Designing a minibinder against an EVE domain-containing protein from Nocardioides

The site on this target, an EVE domain-containing protein from Nocardioides, poses a problem of mixed chemistry. It is a largely helical surface where methionine, alanine, leucine and proline lie among glutamates, histidines and an arginine. A binder has to cover the nonpolar groups while compensating any polar group it strips of water. All structures and outcomes here are computed: a prediction, not an experiment, decides how each design fares.

Target sequence: MHAVLLTWNPGPDDDYVWSPETWEREVVDAIEANGPVATTWGVGRHVNGIDPGDTAFLYRQGPHGRGIVARGVIRSTPWTAPHWDPERSRRGAATRVVDLELVEAVPLAEAIEVTELEMATPEFPWRKVYSSGRRTPPSVTERLLHLWRLHHDDG

Starting binder: SRERERLARETHARLQALAKKLGGAYEVELDGDRISVEAVELALDEPLLFEFIQVYRNFQKSQ

Folding the sequences together gives this model.
Amino acid sequence: MHAVLLTWNPGPDDDYVWSPETWEREVVDAIEANGPVATTWGVGRHVNGIDPGDTAFLYRQGPHGRGIVARGVIRSTPWTAPHWDPERSRRGAATRVVDLELVEAVPLAEAIEVTELEMATPEFPWRKVYSSGRRTPPSVTERLLHLWRLHHDDG
Amino acid sequence: SRERERLARETHARLQALAKKLGGAYEVELDGDRISVEAVELALDEPLLFEFIQVYRNFQKSQ
Repeated sequence: MHAVLLTWNPGPDDDYVWSPETWEREVVDAIEANGPVATTWGVGRHVNGIDPGDTAFLYRQGPHGRGIVARGVIRSTPWTAPHWDPERSRRGAATRVVDLELVEAVPLAEAIEVTELEMATPEFPWRKVYSSGRRTPPSVTERLLHLWRLHHDDG
Repeated sequence: SRERERLARETHARLQALAKKLGGAYEVELDGDRISVEAVELALDEPLLFEFIQVYRNFQKSQ
């Protein structure tokens, strides 16, 4: 069994989907109140080996740190959508996305930080995950699920 | 602060003891009130590995 890593915090030309303030309200609190948060997420050129029912982890990147902040379930195979950036979409740009349900999330301060990921699974290049949709090998996935459960006890 | 440095020394000692039980899978460095960890090989004892990570995480969150 693999997991799909979905990256958050695109380059400096892109906006965040959520800010630190809206993340807690729109995802963490929303899951608590209303159940899974449905969204779509880019997978770039990773269009094979991603299937409905696959476990996904949202892996925050960027200057505020790298860490896993949410667990989700993939709800589609990859499909083509207009680019999320309105300027690029207006010019005809497209991207590949999956349907995603975020089922568990933590405040950003409670992320499983990249240092902890490296301690558990040093064989996986956590600091070189440059694009969304990368899959983790089964052995990495097992330890990642264990870490997630340890840090999210009521999950 | 000096209290932060004391906590770091105590945590460092605990992490070093766990790293020894884990066959030296981790190198743990203390620099003032900061702890850094490098994984030098795959740790095989999962209960001890997860205890090591929890001790590290608790220290980092207390800062």

The binder has 63 residues, so every residue numbered above 100 belongs to the target. It initially meets the site with Y26 on its first strand, V37 and A39 on its second, the loop residues L42 and A43, and one face of its second helix, from E46 to K61. Each round alters the incumbent, the best design so far, and is compared with it.

1. Upon V37→I, the complex is predicted to form much less readily. V37, on the second strand, rests against the target's M119, and isoleucine does the same. Elsewhere, E46 gains a hydrogen bond to H146 and is no longer close to E142, while L49 loses touch with A120. These shifts do not explain so large a loss, though the extra methyl group may be hard to accommodate. Valine stays.

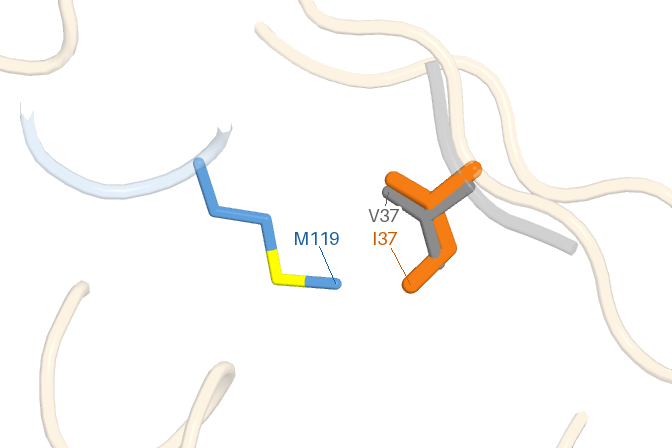
V37→I beside the target's M119, with the old side chain in gray, the new one in orange and the target in blue. Only one of the repeated predictions is pictured each time, with dashes for its possible hydrogen bonds; a bond that most other predictions lack is treated as absent in the text.

2. Judged against the incumbent, Y56→F confers diminished predicted binding. Y56, on the second helix, lies across T115, E116 and M119, whereas phenylalanine keeps only M119. The shifts at E46 and L49 from round 1 recur. The hydroxyl has no modelled hydrogen bond to the target, so its value may lie in extending the ring toward the polar edge of the site. Tyrosine is retained.

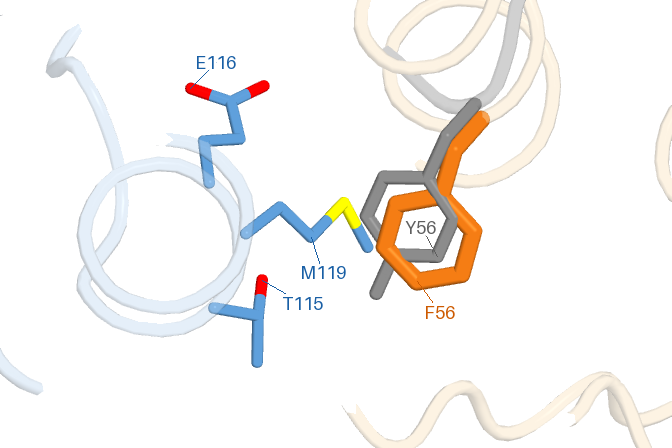
Y56→F with the target's T115, E116 and M119.

3. The predicted binding outcome for E46→Q is a large loss relative to the incumbent. E46, early in the second helix, forms a salt bridge with R143 but also sits near the negative E142. Glutamine only grazes R143 and H146. R143 now contacts L42 but loses both L49 and its hydrogen bond to the A43 backbone, and the bridge from R57 to E110 also goes. Pairing with R143 appears to be worth more than relief from E142, and glutamate stays.

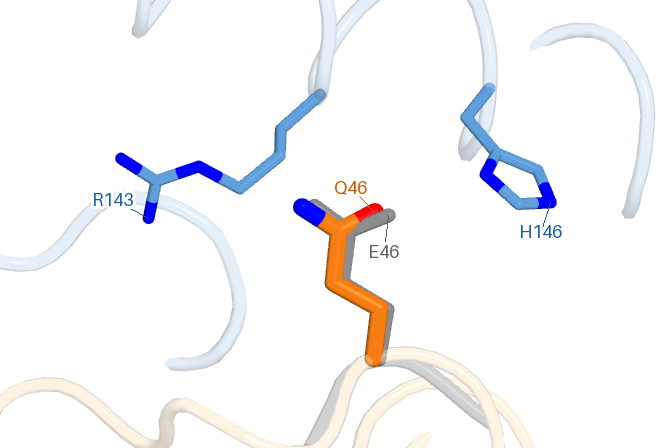
E46→Q with the target's R143 and H146.

4. Upon K61→R, the modelled complex forms more readily. This position, at the far end of the second helix, makes a salt bridge with E110 as either lysine or arginine. Meanwhile R57 gives up its own bridge to E110, and L49 loses contact with R143. The broad guanidinium group may pair better with the carboxylate, although the contacts alone do not account for the gain. R61 is carried forward.

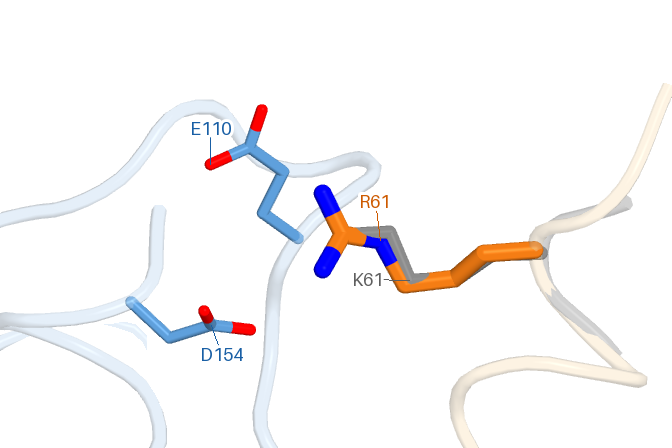
K61→R with the target's E110 and D154.

5. Against the new incumbent, E46→N + I53→T confers greatly diminished predicted binding. Before these changes to the second helix, E46 pairs with R143 and I53 nestles among E116, M119, A120 and L147. The variant cannot be placed reliably on the target, so its contacts are unknown. Losing the charge or shrinking the hydrophobic side chain could each be responsible, and this round cannot separate them. Neither change is kept.

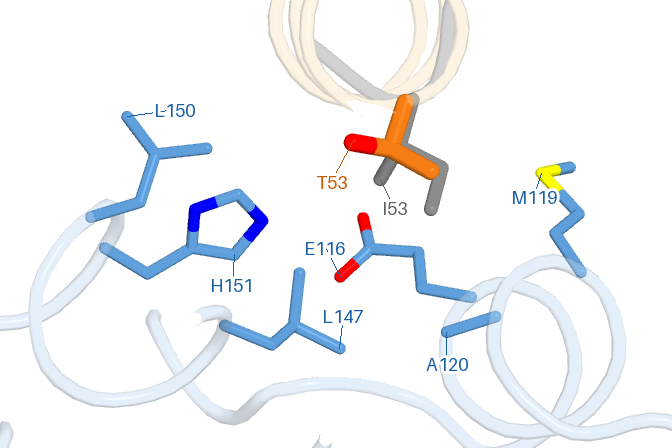
I53→T, with the variant laid onto the earlier design's pose, among the target's E116, M119, A120 and L147.

6. For E46→T, the computed binding outcome is a large loss. The glutamate that pairs with R143 is gone, and again no dependable arrangement of the complex emerges. Threonine is short, neutral and β-branched, which suits a helix poorly. Since the helix-friendly glutamine also fares badly, the missing negative charge is the likelier common cause. E46 remains.

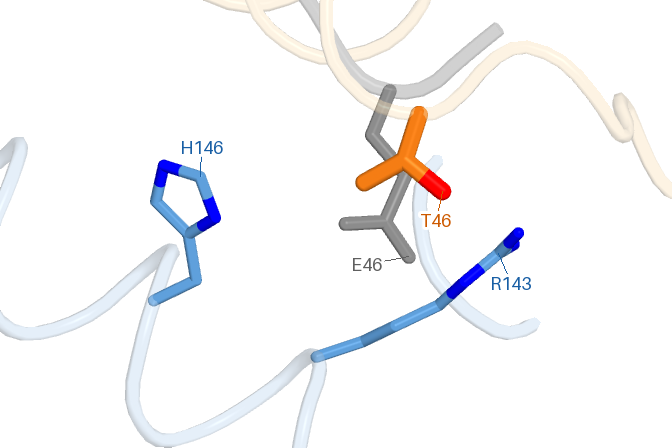
E46→T with the target's R143 and H146.

7. Upon A39→P + L42→K, the complex is expected to form more readily. Both original residues lean on the target's P122. In the binder's loop, K42 preserves that contact and adds a salt bridge to E123, despite approaching the positive R143. On the strand, P39 only brushes E118, M119 and P122. E46 also gains a hydrogen bond to H146 and L49 regains R143, while Y56 loses T115. The new charge pair is a plausible contributor, but neither change is tested alone. Both enter the incumbent.

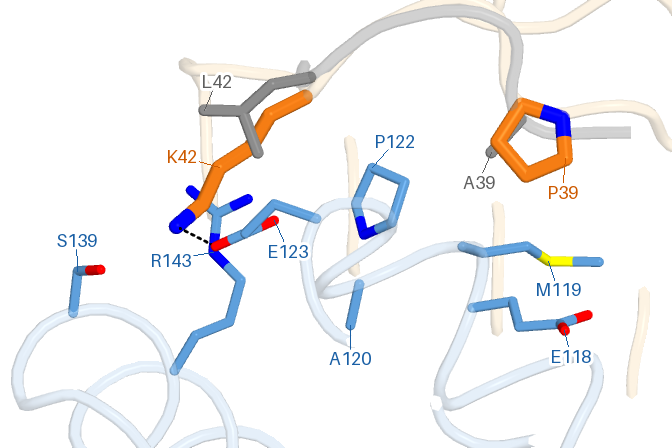
A39→P + L42→K with target residues including E118, M119, P122, E123 and R143.

8. Compared with the incumbent, A13→D confers essentially no change in predicted binding. Position 13 is on the first helix, and neither alanine nor aspartate makes a persistent contact with the target. The added charge is presumably too remote to matter, and alanine stays.

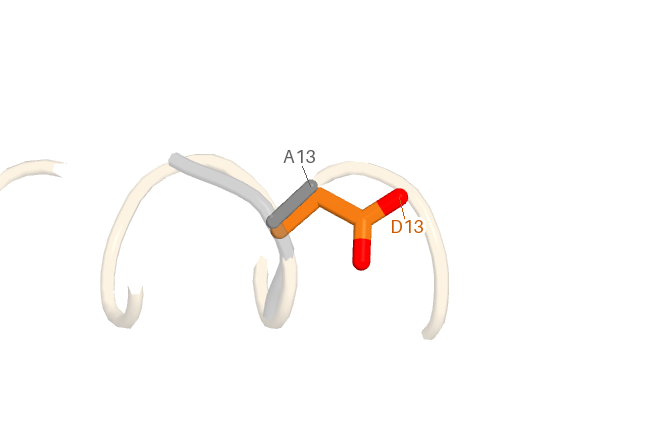
A13→D, with no target residue near enough to be drawn.

9. The predicted binding outcome for F50→Y is a gain over the incumbent. F50, on the second helix, touches R143, H146, L147 and L150, while tyrosine settles against just H146 and L147. P39 now rests on M119, E46 trades its contact with H146 for closer packing against R143, and L49 lets go of R143. The hydroxyl shows no hydrogen bond to the target, so the benefit may come from a subtle reseating of the interface. Y50 is carried forward.

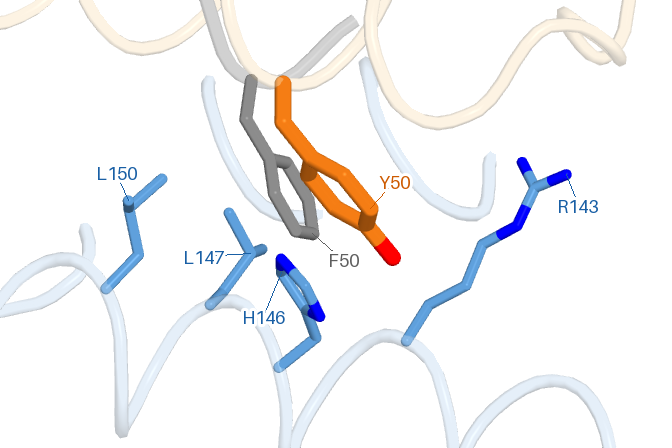
F50→Y with the target's R143, H146, L147 and L150.

10. Upon K42→R + L44→I, the modelled complex forms about as readily as before. Arginine keeps the lysine's bridge to E123 and its contacts with P122 and R143, and adds a hydrogen bond to the backbone of S139. Loop residue 44 merely skims R143 in either form, and L49 loses A120. Both changes conserve the side chain's character, which may be why the pair is tolerated. The incumbent keeps K42 and L44.

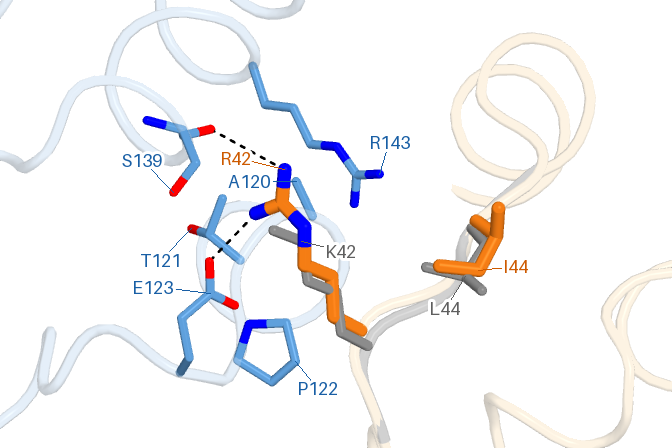
K42→R + L44→I with target residues including P122, E123, S139 and R143.

11. Judged against the incumbent, R57→N confers much weaker predicted binding. From the second helix, R57 donates hydrogen bonds to the backbone of E110 and A111, forms a salt bridge with E116 and lies against H151. The asparagine variant has no trustworthy placement to inspect. A short, neutral amide probably cannot reach across that network, and arginine stays.

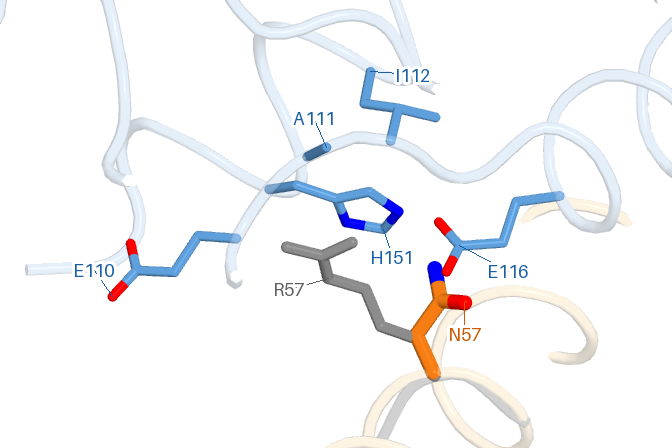
R57→N, with the variant laid onto the earlier design's pose, near the target's E110, A111, E116 and H151.

12. For Y50→I, the binding outcome is a large predicted loss. Isoleucine contacts L150 in place of the ring's partners, H146 and L147. E46 shifts to H146 and loses its salt bridge with R143, and P39 comes off M119, although L49 regains R143. Hydrophobicity alone seems insufficient here, as a branched side chain cannot supply the flat face shared by phenylalanine and tyrosine. Y50 is retained.

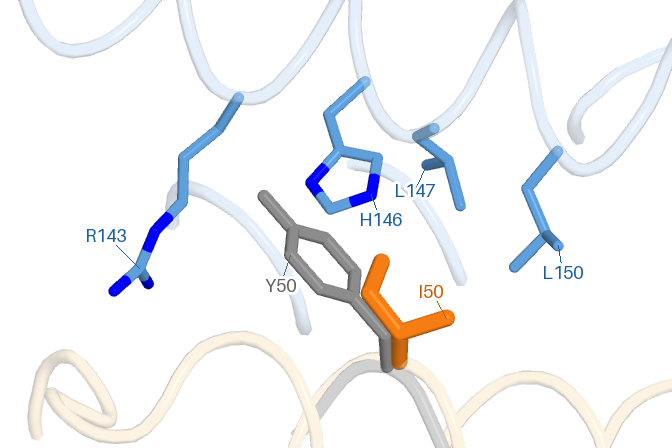
Y50→I with the target's R143, H146, L147 and L150.

13. Upon R57→Q, the complex is predicted to form far less readily. Glutamine makes hydrogen bonds to E116 and H151, and R61 picks up a hydrogen bond to H151 as well. Gone, however, are the arginine's salt bridge to E116 and its hold on the backbone of E110 and A111. Neutral hydrogen bonds appear to be a poor exchange for that charge and reach, and the change is dropped.

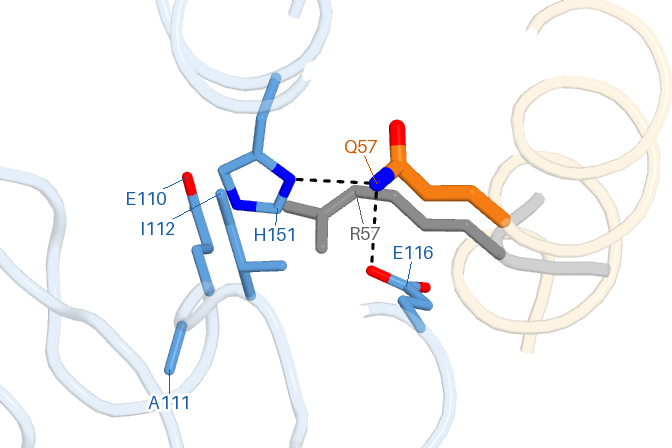
R57→Q with the target's E110, A111, E116 and H151.

14. Set against the incumbent, Q54→R leaves predicted binding about the same. Q54, on the second helix, makes only glancing contact with L150 and H151, and arginine finds no lasting partner. P39 loses contact with P122 at no evident cost. Position 54 looks peripheral, and glutamine stays.

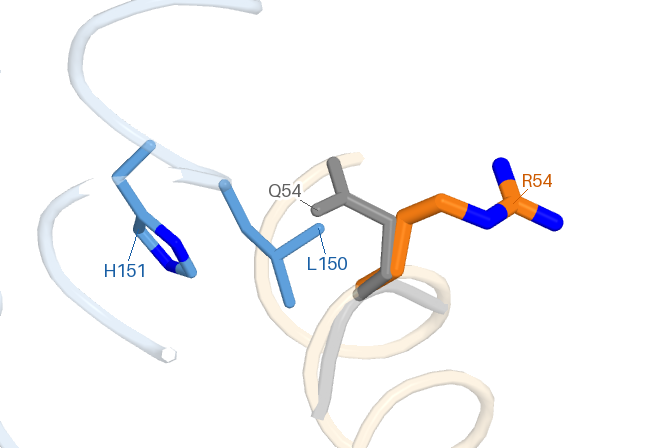
Q54→R with the target's L150 and H151.

15. The computed binding outcome for R57→L is a large loss. The variant's position on the target is too uncertain to assign contacts. Leucine suits a helix and can mimic the arginine's aliphatic stem, but its side chain can neither pair with E116 nor donate hydrogen bonds to the backbone of E110 and A111. Together with asparagine and glutamine, it points to a need for the long, charged side chain. R57 remains.

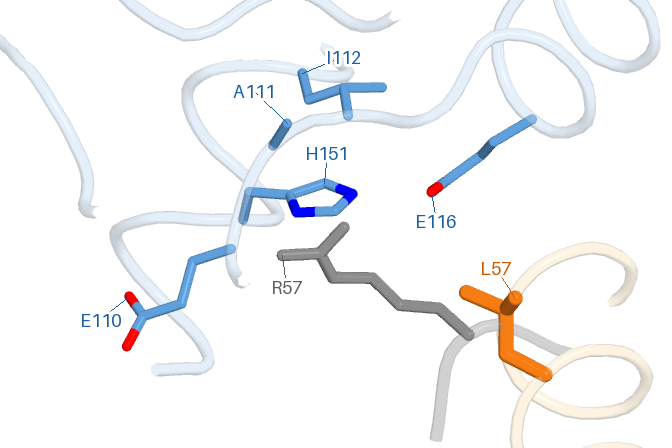
R57→L, with the variant laid onto the earlier design's pose, near the target's E110, A111, E116 and H151.

16. Upon K42→P, the modelled complex forms less readily. Proline holds on to P122 but gives up the salt bridge to E123 and the contact with R143. Removing a positive charge from beside R143 evidently does not compensate. This supports a role for the E123 pairing that lysine and arginine share, though proline may also constrain the loop. Lysine stays.

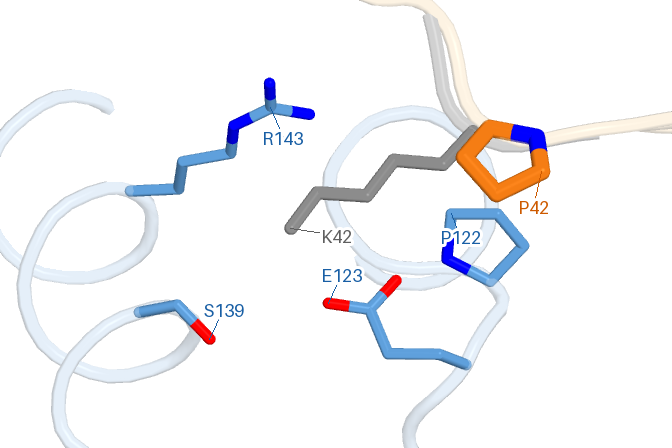
K42→P with the target's P122, E123, S139 and R143.

17. Judged against the incumbent, Y50→D confers greatly diminished predicted binding. Aspartate forms a salt bridge with R143, makes a hydrogen bond to H146 and touches L150, but it abandons L147. P39 loses M119 and K42 moves off R143, while Y56 regains T115. As with isoleucine, the likely cost is the missing ring over H146 and L147, and desolvating a carboxylate may add to it. Tyrosine is kept.

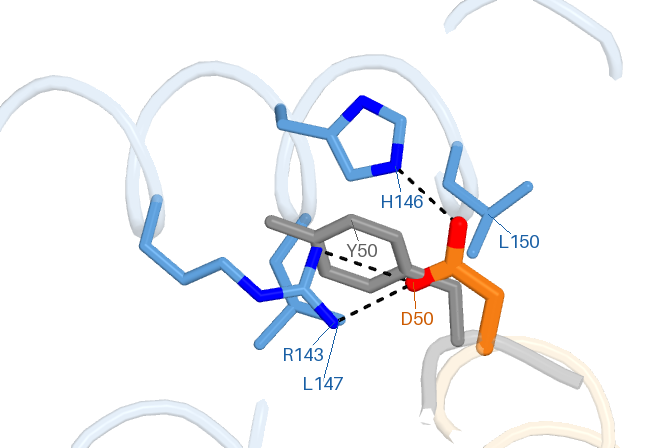
Y50→D with the target's R143, H146, L147 and L150.

The best design overall is the incumbent established in round 9, carrying A39→P + L42→K + F50→Y + K61→R. It is predicted to bind far better than the starting design, and its interface is modelled with confidence.

Final binder: SRERERLARETHARLQALAKKLGGAYEVELDGDRISVEPVEKALDEPLLYEFIQVYRNFQRSQ

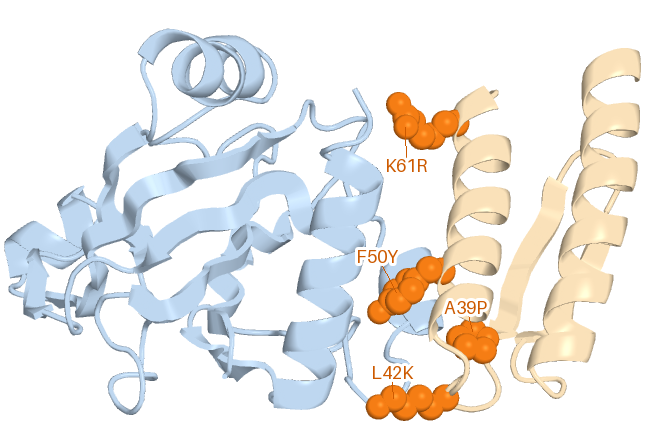
The whole final complex, with the target in pale blue, the binder in pale orange and the side chains that differ from the start as orange spheres.

The predictions favor a binder that closely surrounds the target's M119, here with Y26, V37, P39, F52, I53 and Y56. Y26 also makes a hydrogen bond to that residue's backbone, while L49 covers A120 and I53 reaches both A120 and L147. Of these, only positions 37 and 56 are tested singly, and both are exacting: valine is preferred to isoleucine, and tyrosine to phenylalanine. Position 50 calls for an aromatic ring against H146 and L147, preferably tyrosine.

Around that core, the predictions favor complementary charges: glutamate at 46 for R143, arginine at 57 for E116 and the backbone of E110 and A111, arginine at 61 for E110, and lysine or probably arginine at 42 for E123. They argue against neutralizing 46 or 57, putting proline at 42, or replacing the ring at 50 with a branched or acidic side chain, even when the substitute makes new polar contacts. The changes tried at the outlying positions 13 and 54 make little difference to predicted binding.